# Editing a nanobody against a Micromonas pusilla virus PL1 protein

The target was the phage tail assembly chaperone-like domain-containing protein from Micromonas pusilla virus PL1.

Target sequence: MNRSQLVEKLIKESDPMPAYYSFLETWESIKFPPGHEKPPKAEFEAKLQALVDAQPLSKLREERNVLLDKTDKYTTPDYPHADEAAKQAWLDYRQVLRNLPSTATPTLDKDGNLGGFEWPAVPA

Starting nanobody, numbered sequentially along the chain: QVQLVESGGGLVQAGGSLRLSCAASRRLSDFYAVAWFRQAPGKEREFVAKILSPLGTTTYGDSVKGRFTISRDKGKNTVYLQMDSLKPEDTAVYYCAASDGRSGGSGREDYAYWGQGTQVTVSS

Here is the predicted structure of the unmutated complex.
């Protein structure tokens, strides 16, 4: 998500939720209906910064989940693995994928492009 | 020696479609990832789409999701970019790129091999 999308995410988490709103990228740009109090600025900005800081891992998890989904079939009882070693290689690959958010330090560049890590090798 | 050759660029009216091709001098399986980037005048190269060779998984830039489709033909060592619902903002030189390792990113620095580019111009 870009900064503007994260601002809207935080607006949508309001309780009570505003009936309508407008926004750009800053707390100051947020406009709520008359009489609807905006969240405290310091609290809002702290939450926003935490979401910004989490974006590289969030994007890594999105792409990693596609690889897990694509390889789910290798975990079924019916899949005709050549032998136990072939089955274990897929389970190990998937375990590396599951661990990747804890072992990698992904980055986003200024254009929001993910980088700074490598994918595990896919079993033969 | 790795060669990537783009083709299929041209002039198209807004709302139209175009298909780009990237022919590789090696088997597609020799590259972990093949991607399309684009560069509009005065801007940095922007990630468009990638396909990961082992499993065929695809990732798209936010500005092209739902309009562009990356695909491949392993028999022809060719990667395609189908571009639908084209907008004037899609006007750029489109580049094919390939990784030389398992780099997981979508940034320019994650790709070692680059084609010469093909011009796409979308008129209003």
């Amino acid at each position: 998500m870009n900064r503007s999308q994260l601002v809207e995410k935080l607006i949508k988490e309001s309780d009570p939720m505003p009936a309508y709103y407008s926004f750009l990228e800053t707390w100051e740009s947020i406009k709520f209906p008359p009489g609807h109090e905006k969240p405290p600025k310091a609290e809002f900005e702290a939450k926003l910064q935490a979401l910004v800081d989490a974006q590289p891992l969030s994007k890594l998890r999105e792409e990693r989940n596609v690889l897990l989904d694509k390889t789910d079939k290798y975990t079924t009882p019916d899949y005709p693995h050549a032998d136990e070693a072939a089955k274990q290689a897929w389970l190990d690959y998937r375990q590396v994928l599951r661990n990747l958010p804890s072992t990698a330090t992904p980055t986003l560049d200024k254009d929001g492009n993910l980088g700074g890590f490598e994918w595990p090798a896919v079993p033969a | 020696q790795v060669q990537l050759v783009e083709s299929g660029g041209g002039l198209v009216q807004a709302g139209g479609s175009l298909r780009l091709s990237c022919a590789a001098s090696r088997r597609l399986s020799d590259f972990y990832a093949v991607a399309w980037f684009r560069q509009a005048p005065g801007k940095e190269r922007e990630f468009v789409a990638k396909i990961l060779s082992p499993l065929g998984t695809t990732t798209y830039g936010d500005s092209v999701k739902g309009r562009f489709t990356i695909s491949r033909d392993k028999g022809k060592n060719t990667v395609y970019l189908q571009m639908d619902s084209l907008k004037p903002e899609d006007t750029a030189v489109y580049y094919c790129a390939a990784s030389d390792g398992r780099s997981g990113g979508s940034g320019r620095e994650d790709y070692a091999y680059w084609g010469q580019g093909t011009q796409v111009t979308v008129s209003s």

Every structure and outcome here is a computed prediction, not a lab measurement.

## R102K

Binder R102, in CDR3, lay against target W119 and A121 and hydrogen-bonded to the W119 backbone through both its main chain and side chain. The model said R102K greatly weakened the interface, and it found no reliable binding position. Lysine keeps the charge, so the loss probably involved arginine's flat guanidinium group, which offers broader packing and more hydrogen-bond donors.

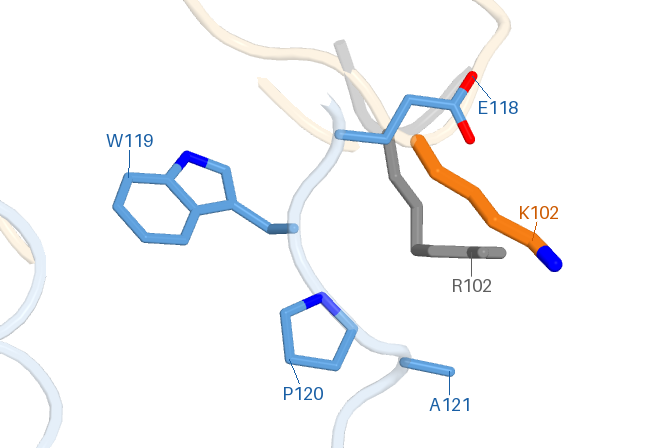
R102K laid onto the earlier pose near target E118, W119, P120 and A121, with the old side chain gray, the new one orange and target residues blue. Each close-up shows one of several predicted models, with close polar atoms joined by dashes; only those that persist from model to model count as bonds in the text.

## Y32M

Binder Y32, in CDR1, rested on target W119. In simulations, the Y32M variant was predicted to bind far less favorably than the template (the best design so far). Its placement was too uncertain to read contacts from, but a flexible methionine plausibly could not replace a rigid ring against tryptophan.

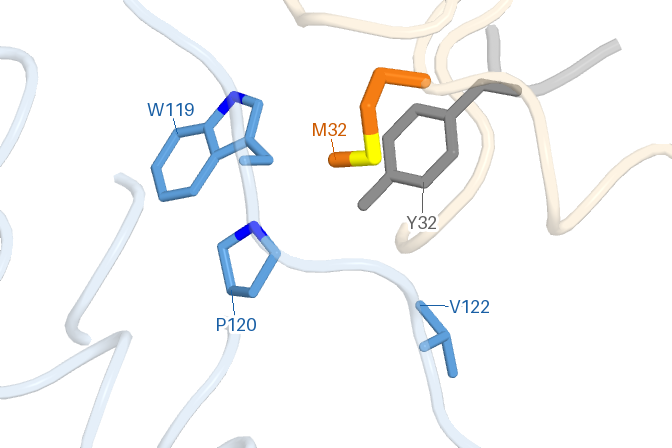
Y32M beside target W119, P120 and V122.

## G105A

Binder G105, in CDR3, only grazed target L114, G115 and F117. The predicted grip of the G105A variant loosened sharply, with no dependable pose. Such light contacts hardly explain that; the loop may need backbone angles that glycine adopts most easily.

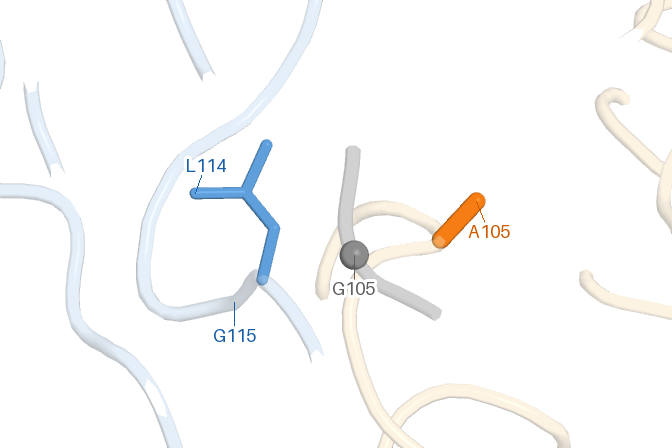
G105A laid onto the earlier pose near target L114 and G115.

## P54Y

Binder P54, in CDR2, sat against target V122. Honestly, P54Y looked like a big step backward in the prediction. The model could not settle on a complex. Proline likely supplied both a compact nonpolar contact and a restraint on the loop, and tyrosine is neither compact nor as restraining.

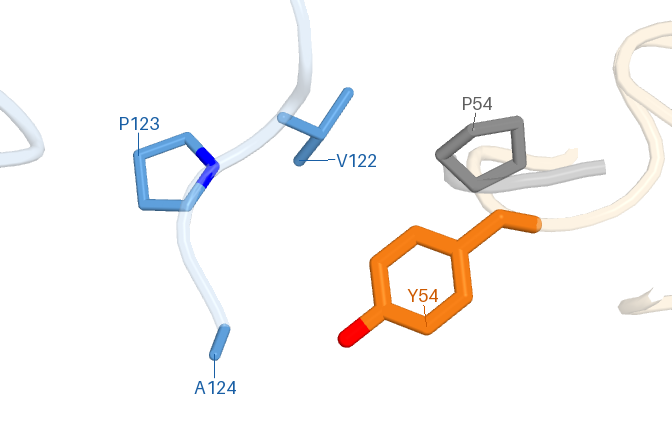
P54Y beside target V122, P123 and A124.

## T59Y

Binder T59, in CDR2, touched E63 on a target helix. The T59Y variant's predicted binding was judged far better, and it became the template. Y59 packed on E63 and V66 and hydrogen-bonded to the E63 backbone. Its longer reach probably let it cover more helix while satisfying its hydroxyl. The gain came even though binder framework residue E44 now sat near the similarly charged target D111.

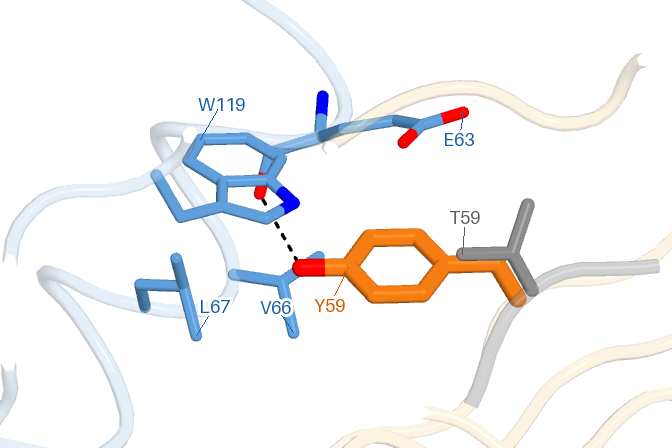
T59Y beside target E63, V66, L67 and W119.

## T57V

Binder T57, also in CDR2, nestled against target V66, L67 and K70. The target was predicted to associate more readily with the T57V variant, so this edit was carried forward too. V57 touched the same residues. Valine has nearly threonine's shape, with a methyl replacing the hydroxyl, which likely suited a patch formed by valine, leucine and lysine's hydrocarbon stem.

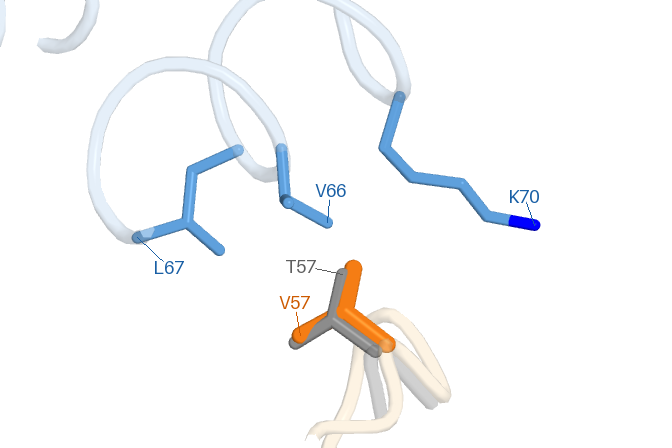
T57V beside target V66, L67 and K70.

## P54E

Binder P54 still lay against target V122 in the T57V/T59Y template. The model said P54E weakened the interface. E54 made no lasting contact, and gains in CDR3, including a backbone hydrogen bond from binder G105 to target L114, did not compensate. A carboxylate is a poor partner for valine, and as with tyrosine, losing proline's stiffness may have mattered.

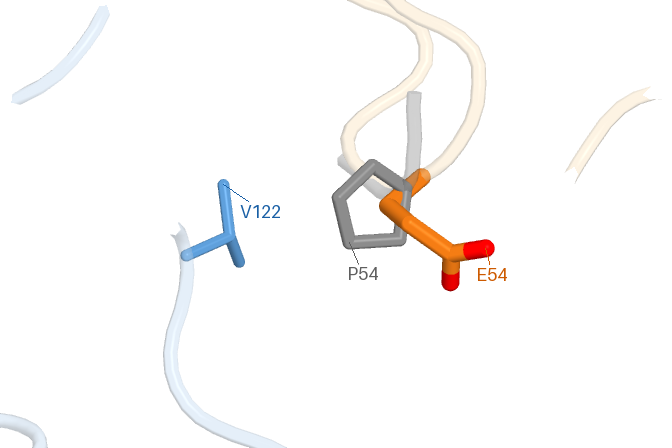
P54E beside target V122.

## V57I

Binder V57 occupied the patch of target V66, L67 and K70. In simulations, the V57I variant was predicted to bind less favorably than the template. I57 kept those partners and binder S106 picked up target N113, but binder L55 lost its packing on target W90. The extra carbon may have nudged CDR2 outward, suggesting that size mattered here as well as hydrophobicity.

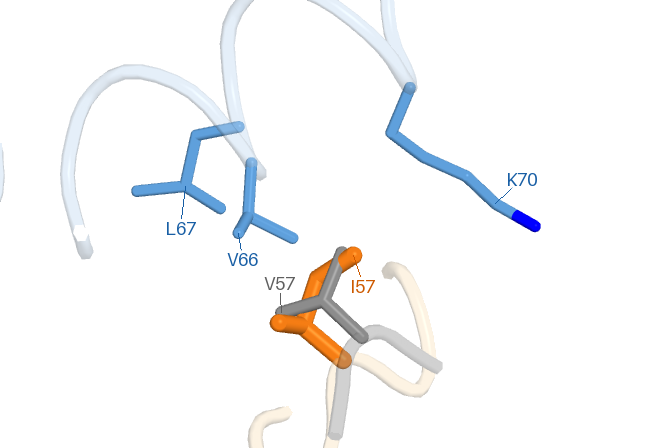
V57I beside target V66, L67 and K70.

## S103P

Binder S103, in CDR3, brushed target F117, E118 and W119. The modelled grip of the S103P variant loosened a great deal. The nanobody docked differently, with P103 against target E63, L67 and W119. Proline restricts the backbone, so it may have distorted the stretch between binder R102 and G104, both of which hydrogen-bonded to the target in the template.

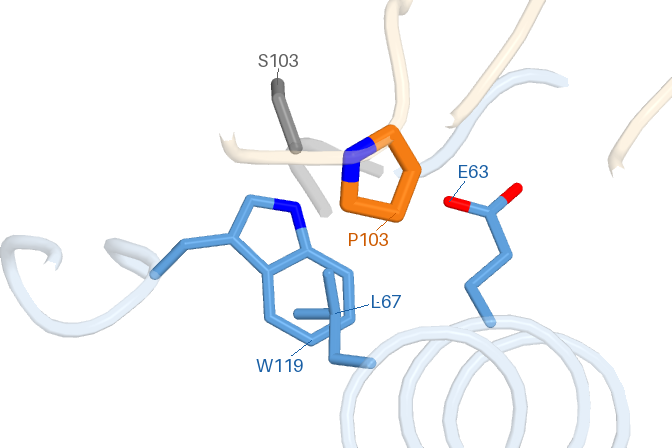
S103P near target E63, L67 and W119, with the old binder laid onto the new pose.

## Y59T

Binder Y59 covered target E63 and V66 and hydrogen-bonded to the E63 backbone; this edit restored threonine while keeping V57. Honestly, the Y59T prediction looked like a step backward. T59 scarcely reached E63, and a new hydrogen bond between binder G104 and target W119 did not make up for it. That supported the idea that tyrosine's reach mattered.

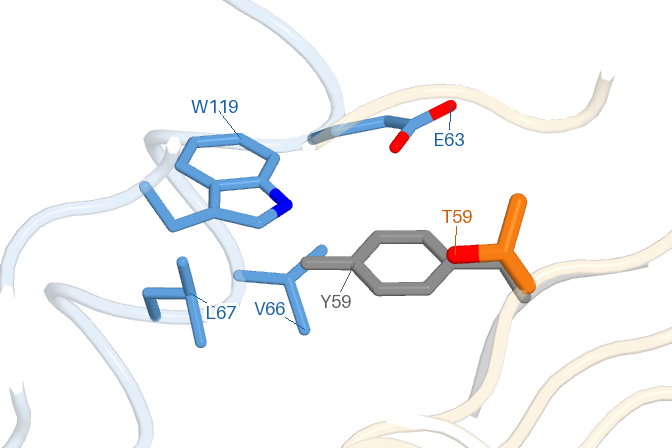
Y59T beside target E63, V66, L67 and W119.

## G105I

Binder G105 made only glancing contact with target L114 and G115. Against the template, the G105I variant's computed binding was judged far worse. I105 merely skimmed L114, so its bulk bought no real packing. As with alanine, adding a side chain probably disturbed the loop's shape.

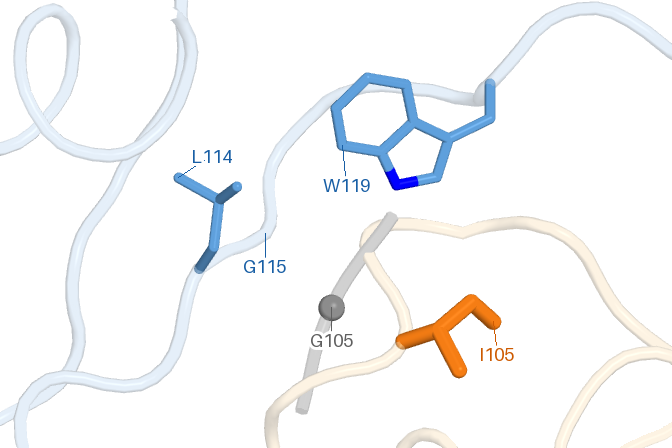
G105I beside target L114, G115 and W119.

## G104L

Binder G104, in CDR3, shared a backbone hydrogen bond with target F117. The target was predicted to associate far less readily with the G104L variant, and no convincing pose emerged. Backbone pairing requires a close approach, which a leucine could have obstructed.

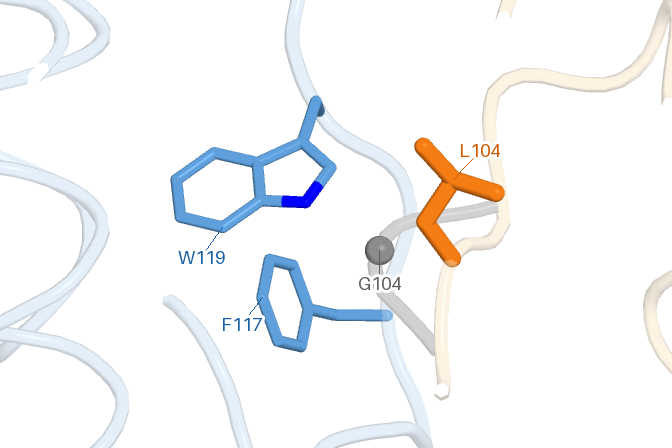
G104L beside target F117 and W119.

## S106D

Binder S106, in CDR3, paired through its backbone with L114 on a target strand. The model said S106D severely weakened the interface, leaving the placement unresolved. Aspartate could in principle make the same backbone bond, so its charge is a suspect, perhaps through repulsion from target E63 or the cost of shedding water.

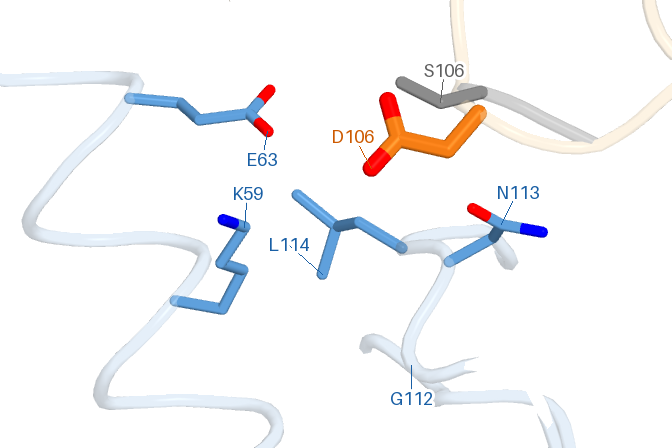
S106D laid onto the earlier pose near target K59, E63, G112, N113 and L114.

## G105H

Binder G105 sat at the edge of target L114 and G115. In simulations, the G105H variant's computed binding was less favorable than the template's. H105 lightly touched L114 and W119. Binder R102 and S106 gained some packing, but S106 lost its backbone bond to target L114. Histidine cost less than the smaller alanine had on the starting design, so loss of glycine's backbone freedom seemed a better explanation than bulk alone.

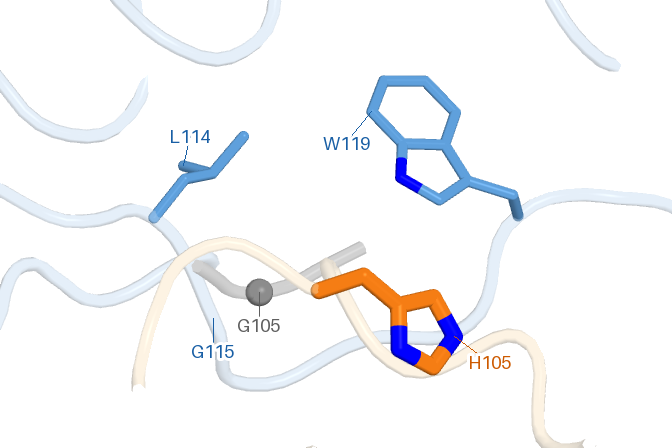
G105H beside target L114, G115 and W119.

## G107V

Binder G107, in CDR3, was only just in contact with target N113 and L114. The predicted grip of the G107V variant tightened, and it became the template. V107 packed on target D109, N113 and G115, probably filling space that glycine had left empty, with a branched side chain well suited to extended backbones.

The surroundings shifted too. Binder Y32 gained a hydrogen bond to the target P120 backbone, binder R102 packed on target W119, and binder G104 traded its bond with F117 for one with W119. Binder E44 also lost its unfavorable approach to target D111. Any of these could have contributed.

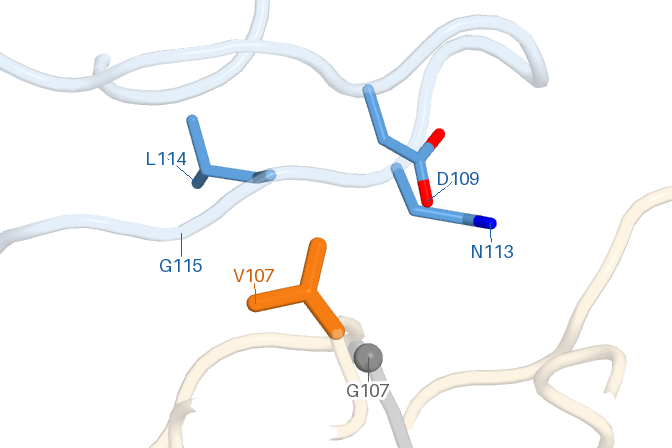
G107V beside target D109, N113, L114 and G115.

## The final design

The best design was T57V/T59Y/G107V, with a confidently modelled interface and far better predicted binding than the start.

Final sequence: QVQLVESGGGLVQAGGSLRLSCAASRRLSDFYAVAWFRQAPGKEREFVAKILSPLGVTYYGDSVKGRFTISRDKGKNTVYLQMDSLKPEDTAVYYCAASDGRSGGSVREDYAYWGQGTQVTVSS

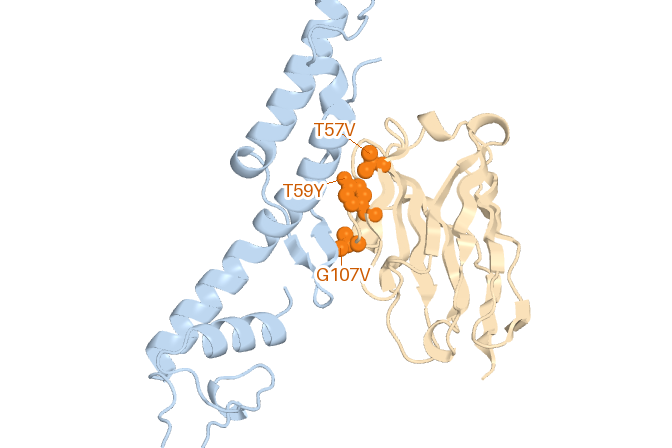
The whole final complex, with the target pale blue, the binder pale orange and side chains that differ from the start as orange spheres.

## What this target wants

On the target's helical face, the predictions favored tyrosine at binder position 59 to span E63 and V66, and a small nonpolar valine at 57 against V66, L67 and K70. Binder L55 on target W90 and the salt bridge from binder K50 to target E63 supported this face, though neither binder residue was edited.

Around target W119 and V122, they favored keeping the binder's aromatic Y32, compact P54 and R102, which in the final model also formed a salt bridge with target E118. Along the adjoining target loop and strand, they favored a slim CDR3 able to make backbone hydrogen bonds: serine at 103 and 106 and glycine at 104 and 105, followed by valine at 107 for packing.

The edits to avoid, by these predictions, were lysine at 102, methionine at 32, bulk or charge at 54, isoleucine at 57, proline at 103, aspartate at 106 and added side chains at 104 or 105.